Reshaping a nanobody against a CHRD domain-containing protein

The starting design is a nanobody of 115 residues, modelled against one face of a CHRD domain-containing protein from Alteromonadaceae. All structures and outcomes here come from computation, and none has been measured.

Target: MRKHYLLLLSALLTTPLVINQAMAHGNTEPVHGGVVKIVGEYSFEMKAQGKEVSVWVFYDGEPLNASDLQLRLKVKGKGRKEVVTIPAREANEFTGPLDLAGIEQVLAMLTLEDGVSKIVGKYKL

Starting nanobody: QVQLQESGGGLVQAGGSLRLSCAASGSTVSGKVVTWYRQAPGKQREWVATMSSEGDTIYASSVEGRFTLSRDNAKNTVYLQMNSLKPEDTAVYYCNLLIGKTHYWGQGTQVTVSS

Here is the predicted structure of the unmutated complex.
Amino acid sequence: MRKHYLLLLSALLTTPLVINQAMAHGNTEPVHGGVVKIVGEYSFEMKAQGKEVSVWVFYDGEPLNASDLQLRLKVKGKGRKEVVTIPAREANEFTGPLDLAGIEQVLAMLTLEDGVSKIVGKYKL
Amino acid sequence: QVQLQESGGGLVQAGGSLRLSCAASGSTVSGKVVTWYRQAPGKQREWVATMSSEGDTIYASSVEGRFTLSRDNAKNTVYLQMNSLKPEDTAVYYCNLLIGKTHYWGQGTQVTVSS
Repeated sequence: MRKHYLLLLSALLTTPLVINQAMAHGNTEPVHGGVVKIVGEYSFEMKAQGKEVSVWVFYDGEPLNASDLQLRLKVKGKGRKEVVTIPAREANEFTGPLDLAGIEQVLAMLTLEDGVSKIVGKYKL
Repeated sequence: QVQLQESGGGLVQAGGSLRLSCAASGSTVSGKVVTWYRQAPGKQREWVATMSSEGDTIYASSVEGRFTLSRDNAKNTVYLQMNSLKPEDTAVYYCNLLIGKTHYWGQGTQVTVSS
């Protein structure tokens, strides 16, 4: 027991070398290098790259089909307040033009297959 | 068995206020996604406001600044405070609780705002 914490200080204890343990948390670790928000069994992963934003959507870690859904982002910050519909792409990805410079809050609003029910997550930037 | 009961609806003049309640049984509202929707005659049901599982509140543009969500975990109840009511707020208001993929709905409470 003691030899394990000294040398391998590892899988059963904290391990600084393998810091980001996606496997230990099931579906909470980012798959695409974004920021994950969990809402019930649903989750969003959001990543901004330049003047584009991508959001991947999951249920219990399994990709949803973005083509069956609608995503809107409500952004606030530095005098900006707008709602933008982000187009569905392949699989569970939504990607579209949106510049997050100066934005302090993003509300991700996912409309489900019934066209009525929503899953809503909040990002503080 | 999860059940939701909305209450607090009624007839009110424009500019008035109402507080809707959504009391849950068979599940807690704490840590859950709770959403209010409304449906006016001849229209599709529309989203009004959401309390996220983390307790953040998010509102439709048409009600932001006038409506406020709150939650009382001891009473297992979510409230929608509606101020500065307008005739276009007239609708049946529905509470929704999300558990897993299942949406639980109440029966709705009628809100009528007269001009």

Numbering runs sequentially along each chain rather than by an antibody scheme. The nanobody uses its framework as well as its CDR loops. Framework residues Tyr37, Arg45 and Trp47 cover target Met109 and Val116 to Lys118, while Glu64 pairs with target Lys74 and Lys81. In CDR2, Thr50, Asp56 and Ile58 meet target Leu107, Val120 and Lys122. In CDR3, Leu98, Lys101 and His103 reach target Tyr42, Tyr59, Ser117 and Ile119. Every change below is in the nanobody, and the starting design is the first lead.

1. What does Thr50Trp do in CDR2? Prediction: The variant ranks lower than the starting design. Thr50 rests against target Val120, whereas with tryptophan the model cannot place the nanobody reliably. The large indole ring may not fit there.

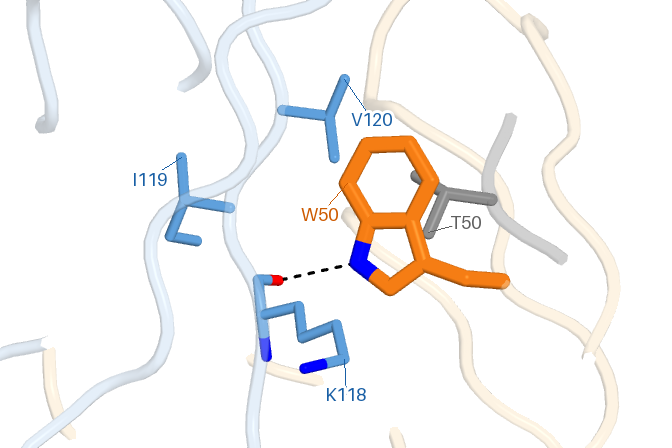
Thr50Trp near target Lys118, Ile119 and Val120, with the old side chain gray, the new one orange and target residues blue. Here and below, any dashes link polar atoms that lie close in one sampled model; the discussion ignores those that don't recur across predictions.

2. How do Ser52Asp and Tyr59Phe fare together in CDR2? Prediction: The pair outperforms the starting design in silico and becomes the current lead. Ser52 grazes target Val120, while Asp52 has no stable partner. Losing its hydroxyl, binder residue 59 trades a faint contact with target Lys74 for one with Leu107. These contacts do not explain the gain, and neither change can be credited alone.

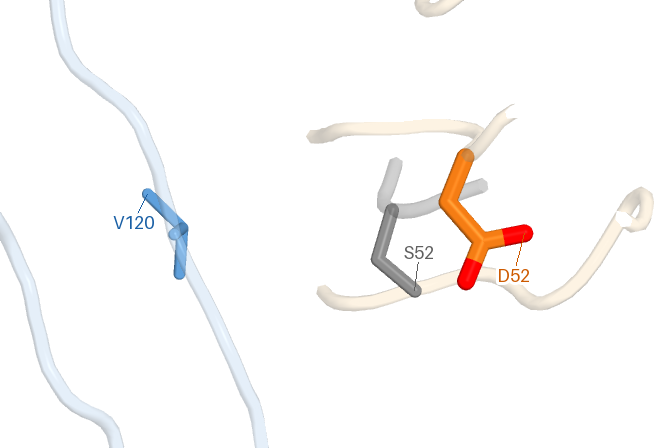
Ser52Asp beside target Val120.

3. What follows from Leu98Ile in CDR3? Prediction: The change is computed to be strongly unfavorable. Leu98 lies against the ring of target Tyr42, but the isoleucine variant has no dependable pose. Isoleucine is equally large and branches nearer the backbone, so shape probably matters here.

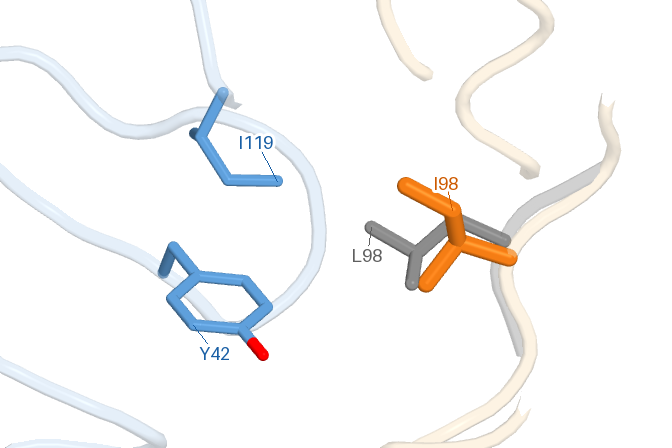
Leu98Ile laid onto the earlier design's pose, with target Tyr42 and Ile119.

4. What if Val33Ile in CDR1 accompanies Lys101Arg in CDR3? Prediction: The variant ranks far below the current lead. Ile33 still meets target Val39, Arg101 still meets target Tyr59, and binder His103 adds a hydrogen bond to target Ser117. The contacts do not account for the drop, which this pair cannot assign to either change.

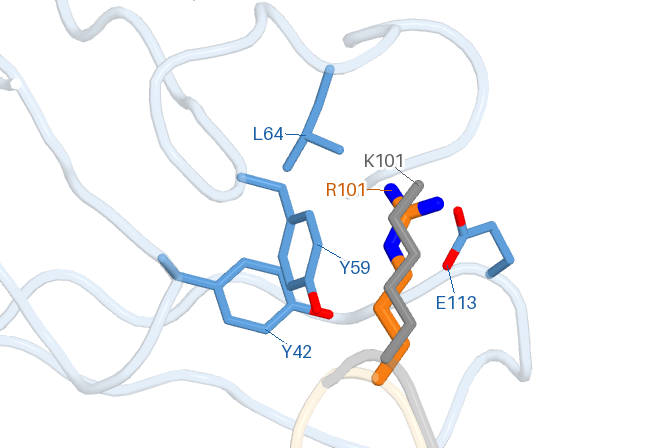
Lys101Arg among target Tyr42, Tyr59, Leu64 and Glu113.

5. How does Thr50Val combine with Lys101Asp? Prediction: The combination underperforms badly in silico. In the current lead, Thr50 brushes target Val120 and Lys101 lies along target Tyr59; the variant's placement is uncertain. Aspartate shortens the side chain and reverses its charge, while valine removes a hydroxyl. Either could contribute.

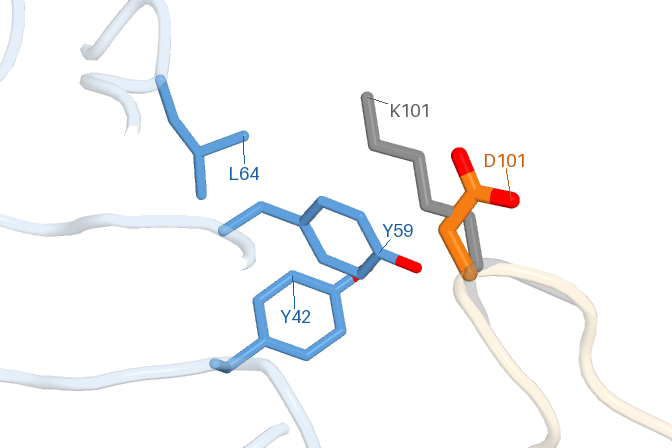
Lys101Asp laid onto the earlier design's pose, with target Tyr42, Tyr59 and Leu64.

6. And Lys101Met by itself? Prediction: This variant ranks much lower than the current lead. Lysine's contact with target Tyr59 gives way to an unresolved binding mode. Methionine is also long and flexible but is uncharged, suggesting that the positive charge matters, perhaps through attraction to the aromatic ring.

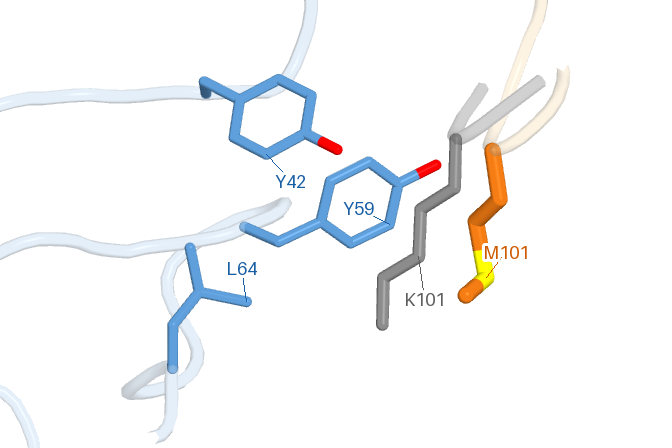
Lys101Met laid onto the earlier design's pose, with target Tyr42, Tyr59 and Leu64.

7. What does Val33Ile do alone? Prediction: It is computed to be highly unfavorable. Both residues touch target Val39, so the contacts offer no explanation, though the extra carbon may crowd the site. This change could suffice for the drop in variant 4, leaving the effect of Arg101 unknown.

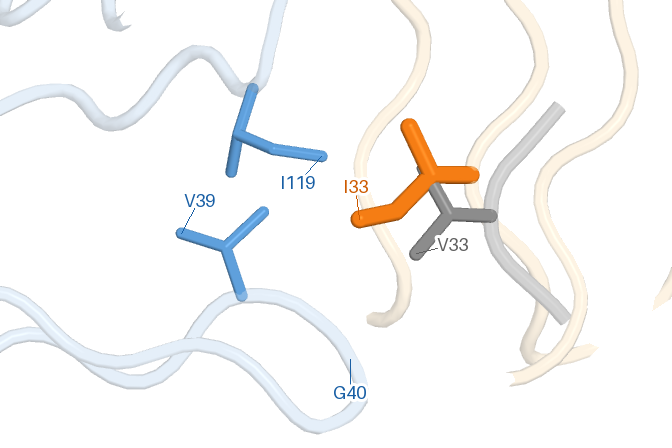
Val33Ile beside target Val39, Gly40 and Ile119.

8. Where does Ile58Leu in CDR2 leave the design? Prediction: The variant underperforms the current lead in silico. Ile58 touches target Leu107, Val120 and Lys122, and leucine keeps only the first two. Binder Glu54 gains a salt bridge with target Lys37, yet the ranking still falls. Leucine's differently branched bulk may sit less comfortably against these strands.

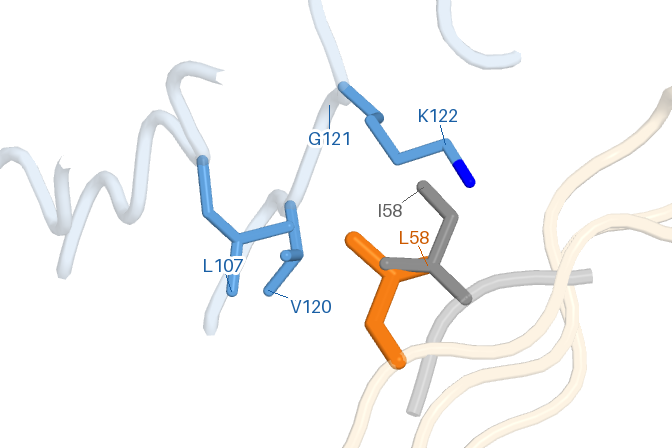
Ile58Leu with target Leu107, Val120, Gly121 and Lys122.

9. What comes of Val33Phe with Asn96His in CDR3? Prediction: Together they rank far lower than the current lead. Val33 sits against target Val39 and Asn96 has no consistent target contact; after the changes, no trustworthy pose emerges. Crowding by phenylalanine would agree with the isoleucine result, but histidine may share the blame.

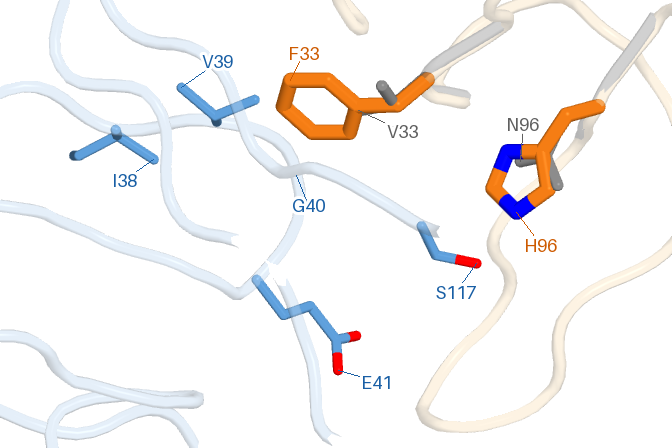
Val33Phe and Asn96His laid onto the earlier design's pose, with target Ile38 to Glu41 and Ser117.

10. How does Ile58Ser compare? Prediction: It outperforms the current lead by a wide margin in silico and takes its place. Serine keeps the contact with target Leu107 and gives up Val120 and Lys122. Around it, binder Asp52 gains a salt bridge with target Lys37, Asp56 gains one with Lys124, and Thr57 forms a backbone hydrogen bond to Lys122. The smaller side chain plausibly lets CDR2 settle closer to these lysines.

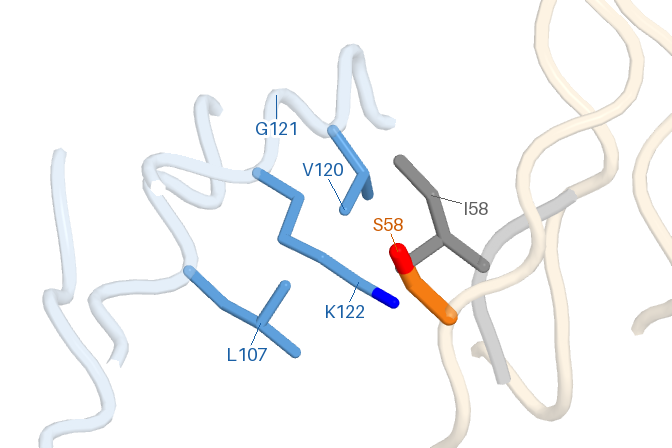
Ile58Ser with target Leu107, Val120, Gly121 and Lys122.

11. What is the effect of Gly100Pro in CDR3? Prediction: The change is computed to be very unfavorable. Gly100 skims target Glu41, Tyr42 and Tyr59, and with proline the docking becomes uncertain. The loop may need the close approach or backbone freedom that glycine allows.

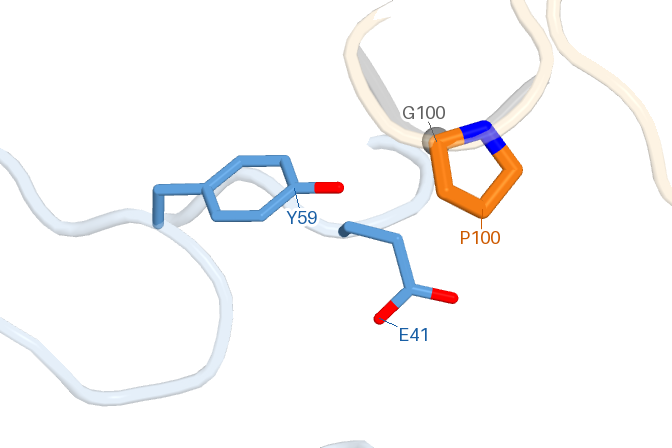
Gly100Pro near target Glu41 and Tyr59.

12. What happens with Val33Tyr and Ser58Ala? Prediction: The variant falls far in the ranking. Tyr33 keeps the contact with target Val39, adds Ile119 and hydrogen-bonds to the backbone of Val120. Ala58, like serine, touches target Leu107. The richer contacts do not explain the loss; bulk at position 33 or the missing hydroxyl at 58 could be responsible.

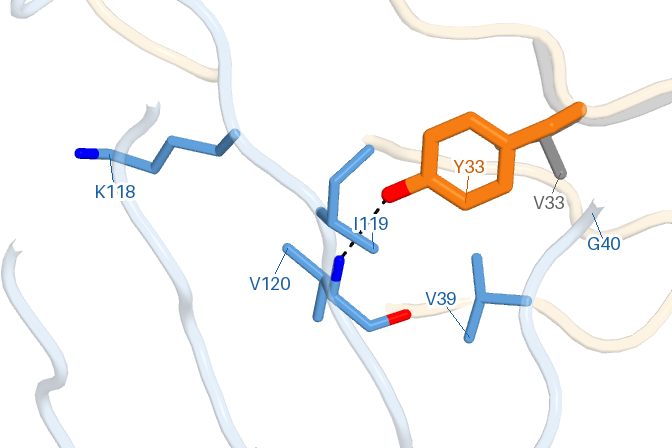
Val33Tyr with target Val39, Gly40, Lys118, Ile119 and Val120.

13. How about Val33Arg with His103Tyr in CDR3? Prediction: This pair underperforms heavily in silico. Val33 meets target Val39 and His103 meets target Leu112 and Ser117, but the variant cannot be positioned with confidence. Arginine brings length and charge to a nonpolar contact, and tyrosine enlarges the ring. Their effects cannot be separated.

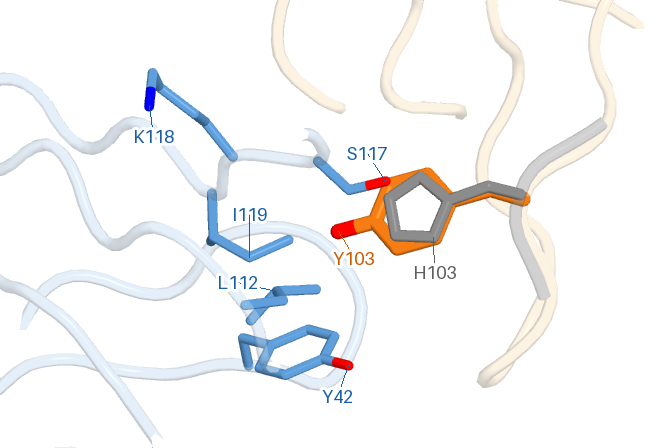
His103Tyr laid onto the earlier design's pose, with target Tyr42, Leu112 and Ser117 to Ile119.

14. What do Lys101Phe and His103Trp do to CDR3? Prediction: They are computed to be sharply unfavorable. The original residues touch target Tyr59, Leu112 and Ser117, whereas the new pair yields no reliable arrangement. Losing the charge at 101 may hurt, as inferred for methionine, and tryptophan may be too bulky.

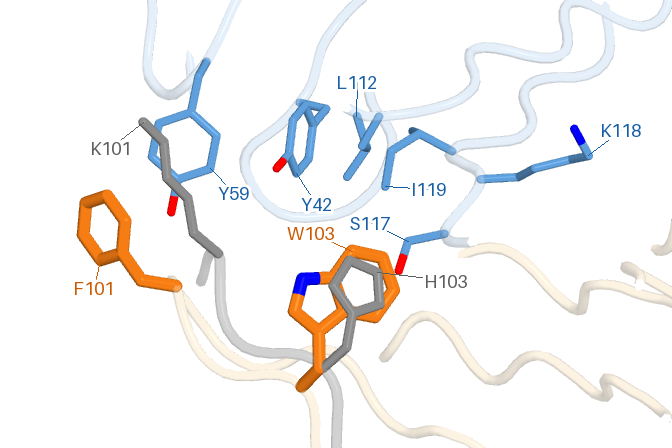
His103Trp and Lys101Phe with target Tyr42, Tyr59, Leu112 and Ser117 to Ile119.

15. How does Asp56Leu in CDR2 fare alongside Gly100Ser? Prediction: The variant ranks well below the current lead, a large drop, and its pose is in doubt. Leucine cannot make Asp56's salt bridges with target Lys122 and Lys124. Serine adds a side chain where Gly100 passes target Glu41, Tyr42 and Tyr59. Both are plausible costs, and neither is isolated.

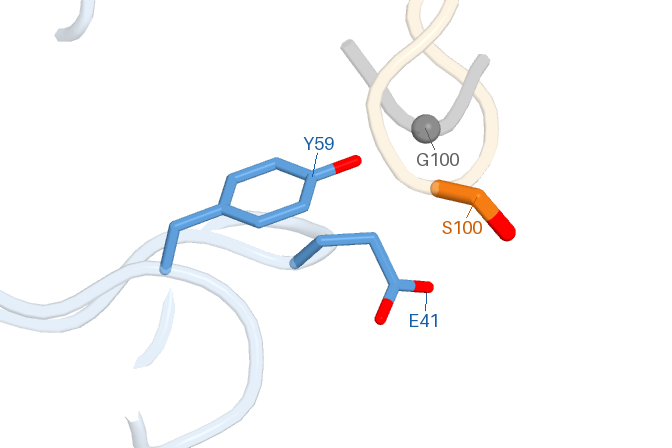
Gly100Ser near target Glu41 and Tyr59.

16. What does Ser53Asn do in CDR2? Prediction: The change is computed to be favorable, and this variant becomes the current lead. Ser53 only brushes target Gly40, while asparagine hydrogen-bonds to its backbone. The longer amide side chain probably reaches a partner that serine cannot.

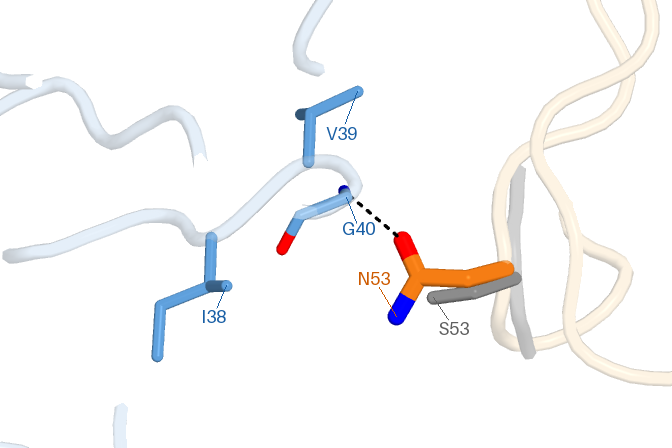
Ser53Asn beside target Ile38, Val39 and Gly40.

17. What results from Ser58Glu? Prediction: The variant ranks much lower. Glu58 keeps the contact with target Leu107 and forms a salt bridge with Lys122, and binder Trp47 also reaches Leu107. However, binder Asp56 loses its contact with target Lys122 and its bridges to Lys122 and Lys124. The larger, charged glutamate seems to compete with its neighbor, disrupting a better arrangement.

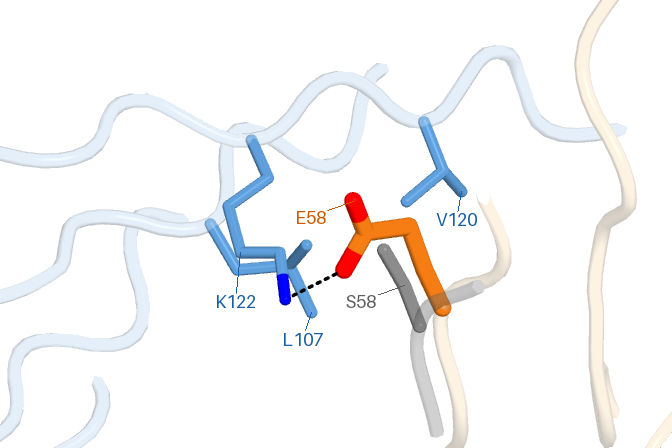
Ser58Glu with target Leu107, Val120 and Lys122.

18. How does Leu98Pro perform? Prediction: It underperforms the current lead greatly in silico. Leu98 lies against target Tyr42, while proline makes no lasting target contact. Like isoleucine, it probably cannot reproduce leucine's fit to the ring, and it also constrains the backbone.

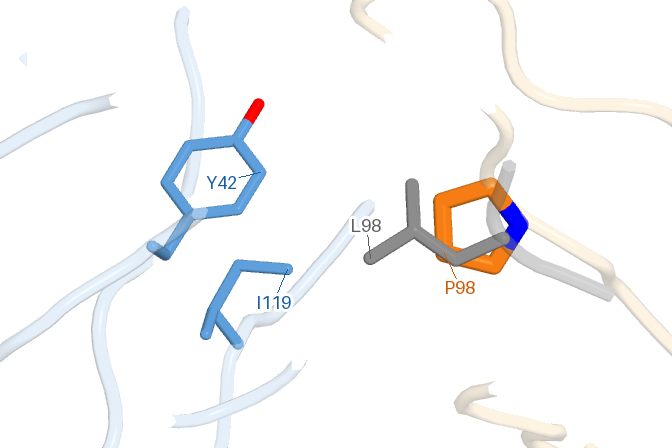
Leu98Pro near target Tyr42 and Ile119.

The best design overall is variant 16, carrying Ser52Asp, Ser53Asn, Ile58Ser and Tyr59Phe, all in CDR2. It ranks far above the starting design, and its interface is predicted with confidence.

Final nanobody: QVQLQESGGGLVQAGGSLRLSCAASGSTVSGKVVTWYRQAPGKQREWVATMDNEGDTSFASSVEGRFTLSRDNAKNTVYLQMNSLKPEDTAVYYCNLLIGKTHYWGQGTQVTVSS

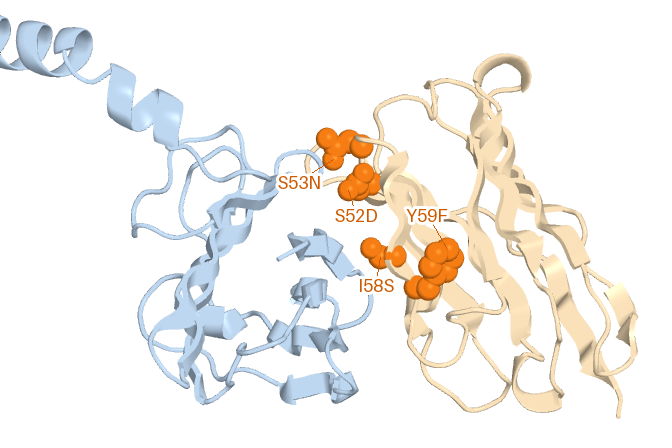
The whole final complex, with the target pale blue, the nanobody pale orange and side chains that differ from the start as orange spheres.

What does this target want from a binder? The predictions favor an acidic, polar CDR2 facing its lysines. Binder Asp52 and Glu54 pair with target Lys37, and Asp56 with Lys122 and Lys124. An amide at binder position 53 reaches the backbone of target Gly40. A small serine at 58 appears to leave room for this network, including Thr57's backbone bond to target Lys122.

The modelled interface also rests on framework residues that no variant tests. Binder Tyr37, Arg45 and Trp47 cover target Met109, Val116 to Lys118 and Val120, while Glu64 pairs with target Lys74 and Lys76. Binder Ser61 and the backbone of Phe59 also hydrogen-bond to that Lys74.

Elsewhere the predictions favor the original side chains: compact Val33 against target Val39, Leu98 against Tyr42, and positively charged Lys101 against Tyr59. Binder Thr50, Gly100 and His103 also seem worth keeping, although His103 is never changed alone. The predictions disfavor added bulk at binder positions 33 and 50, proline at 98 or 100, and a new salt bridge that displaces existing ones.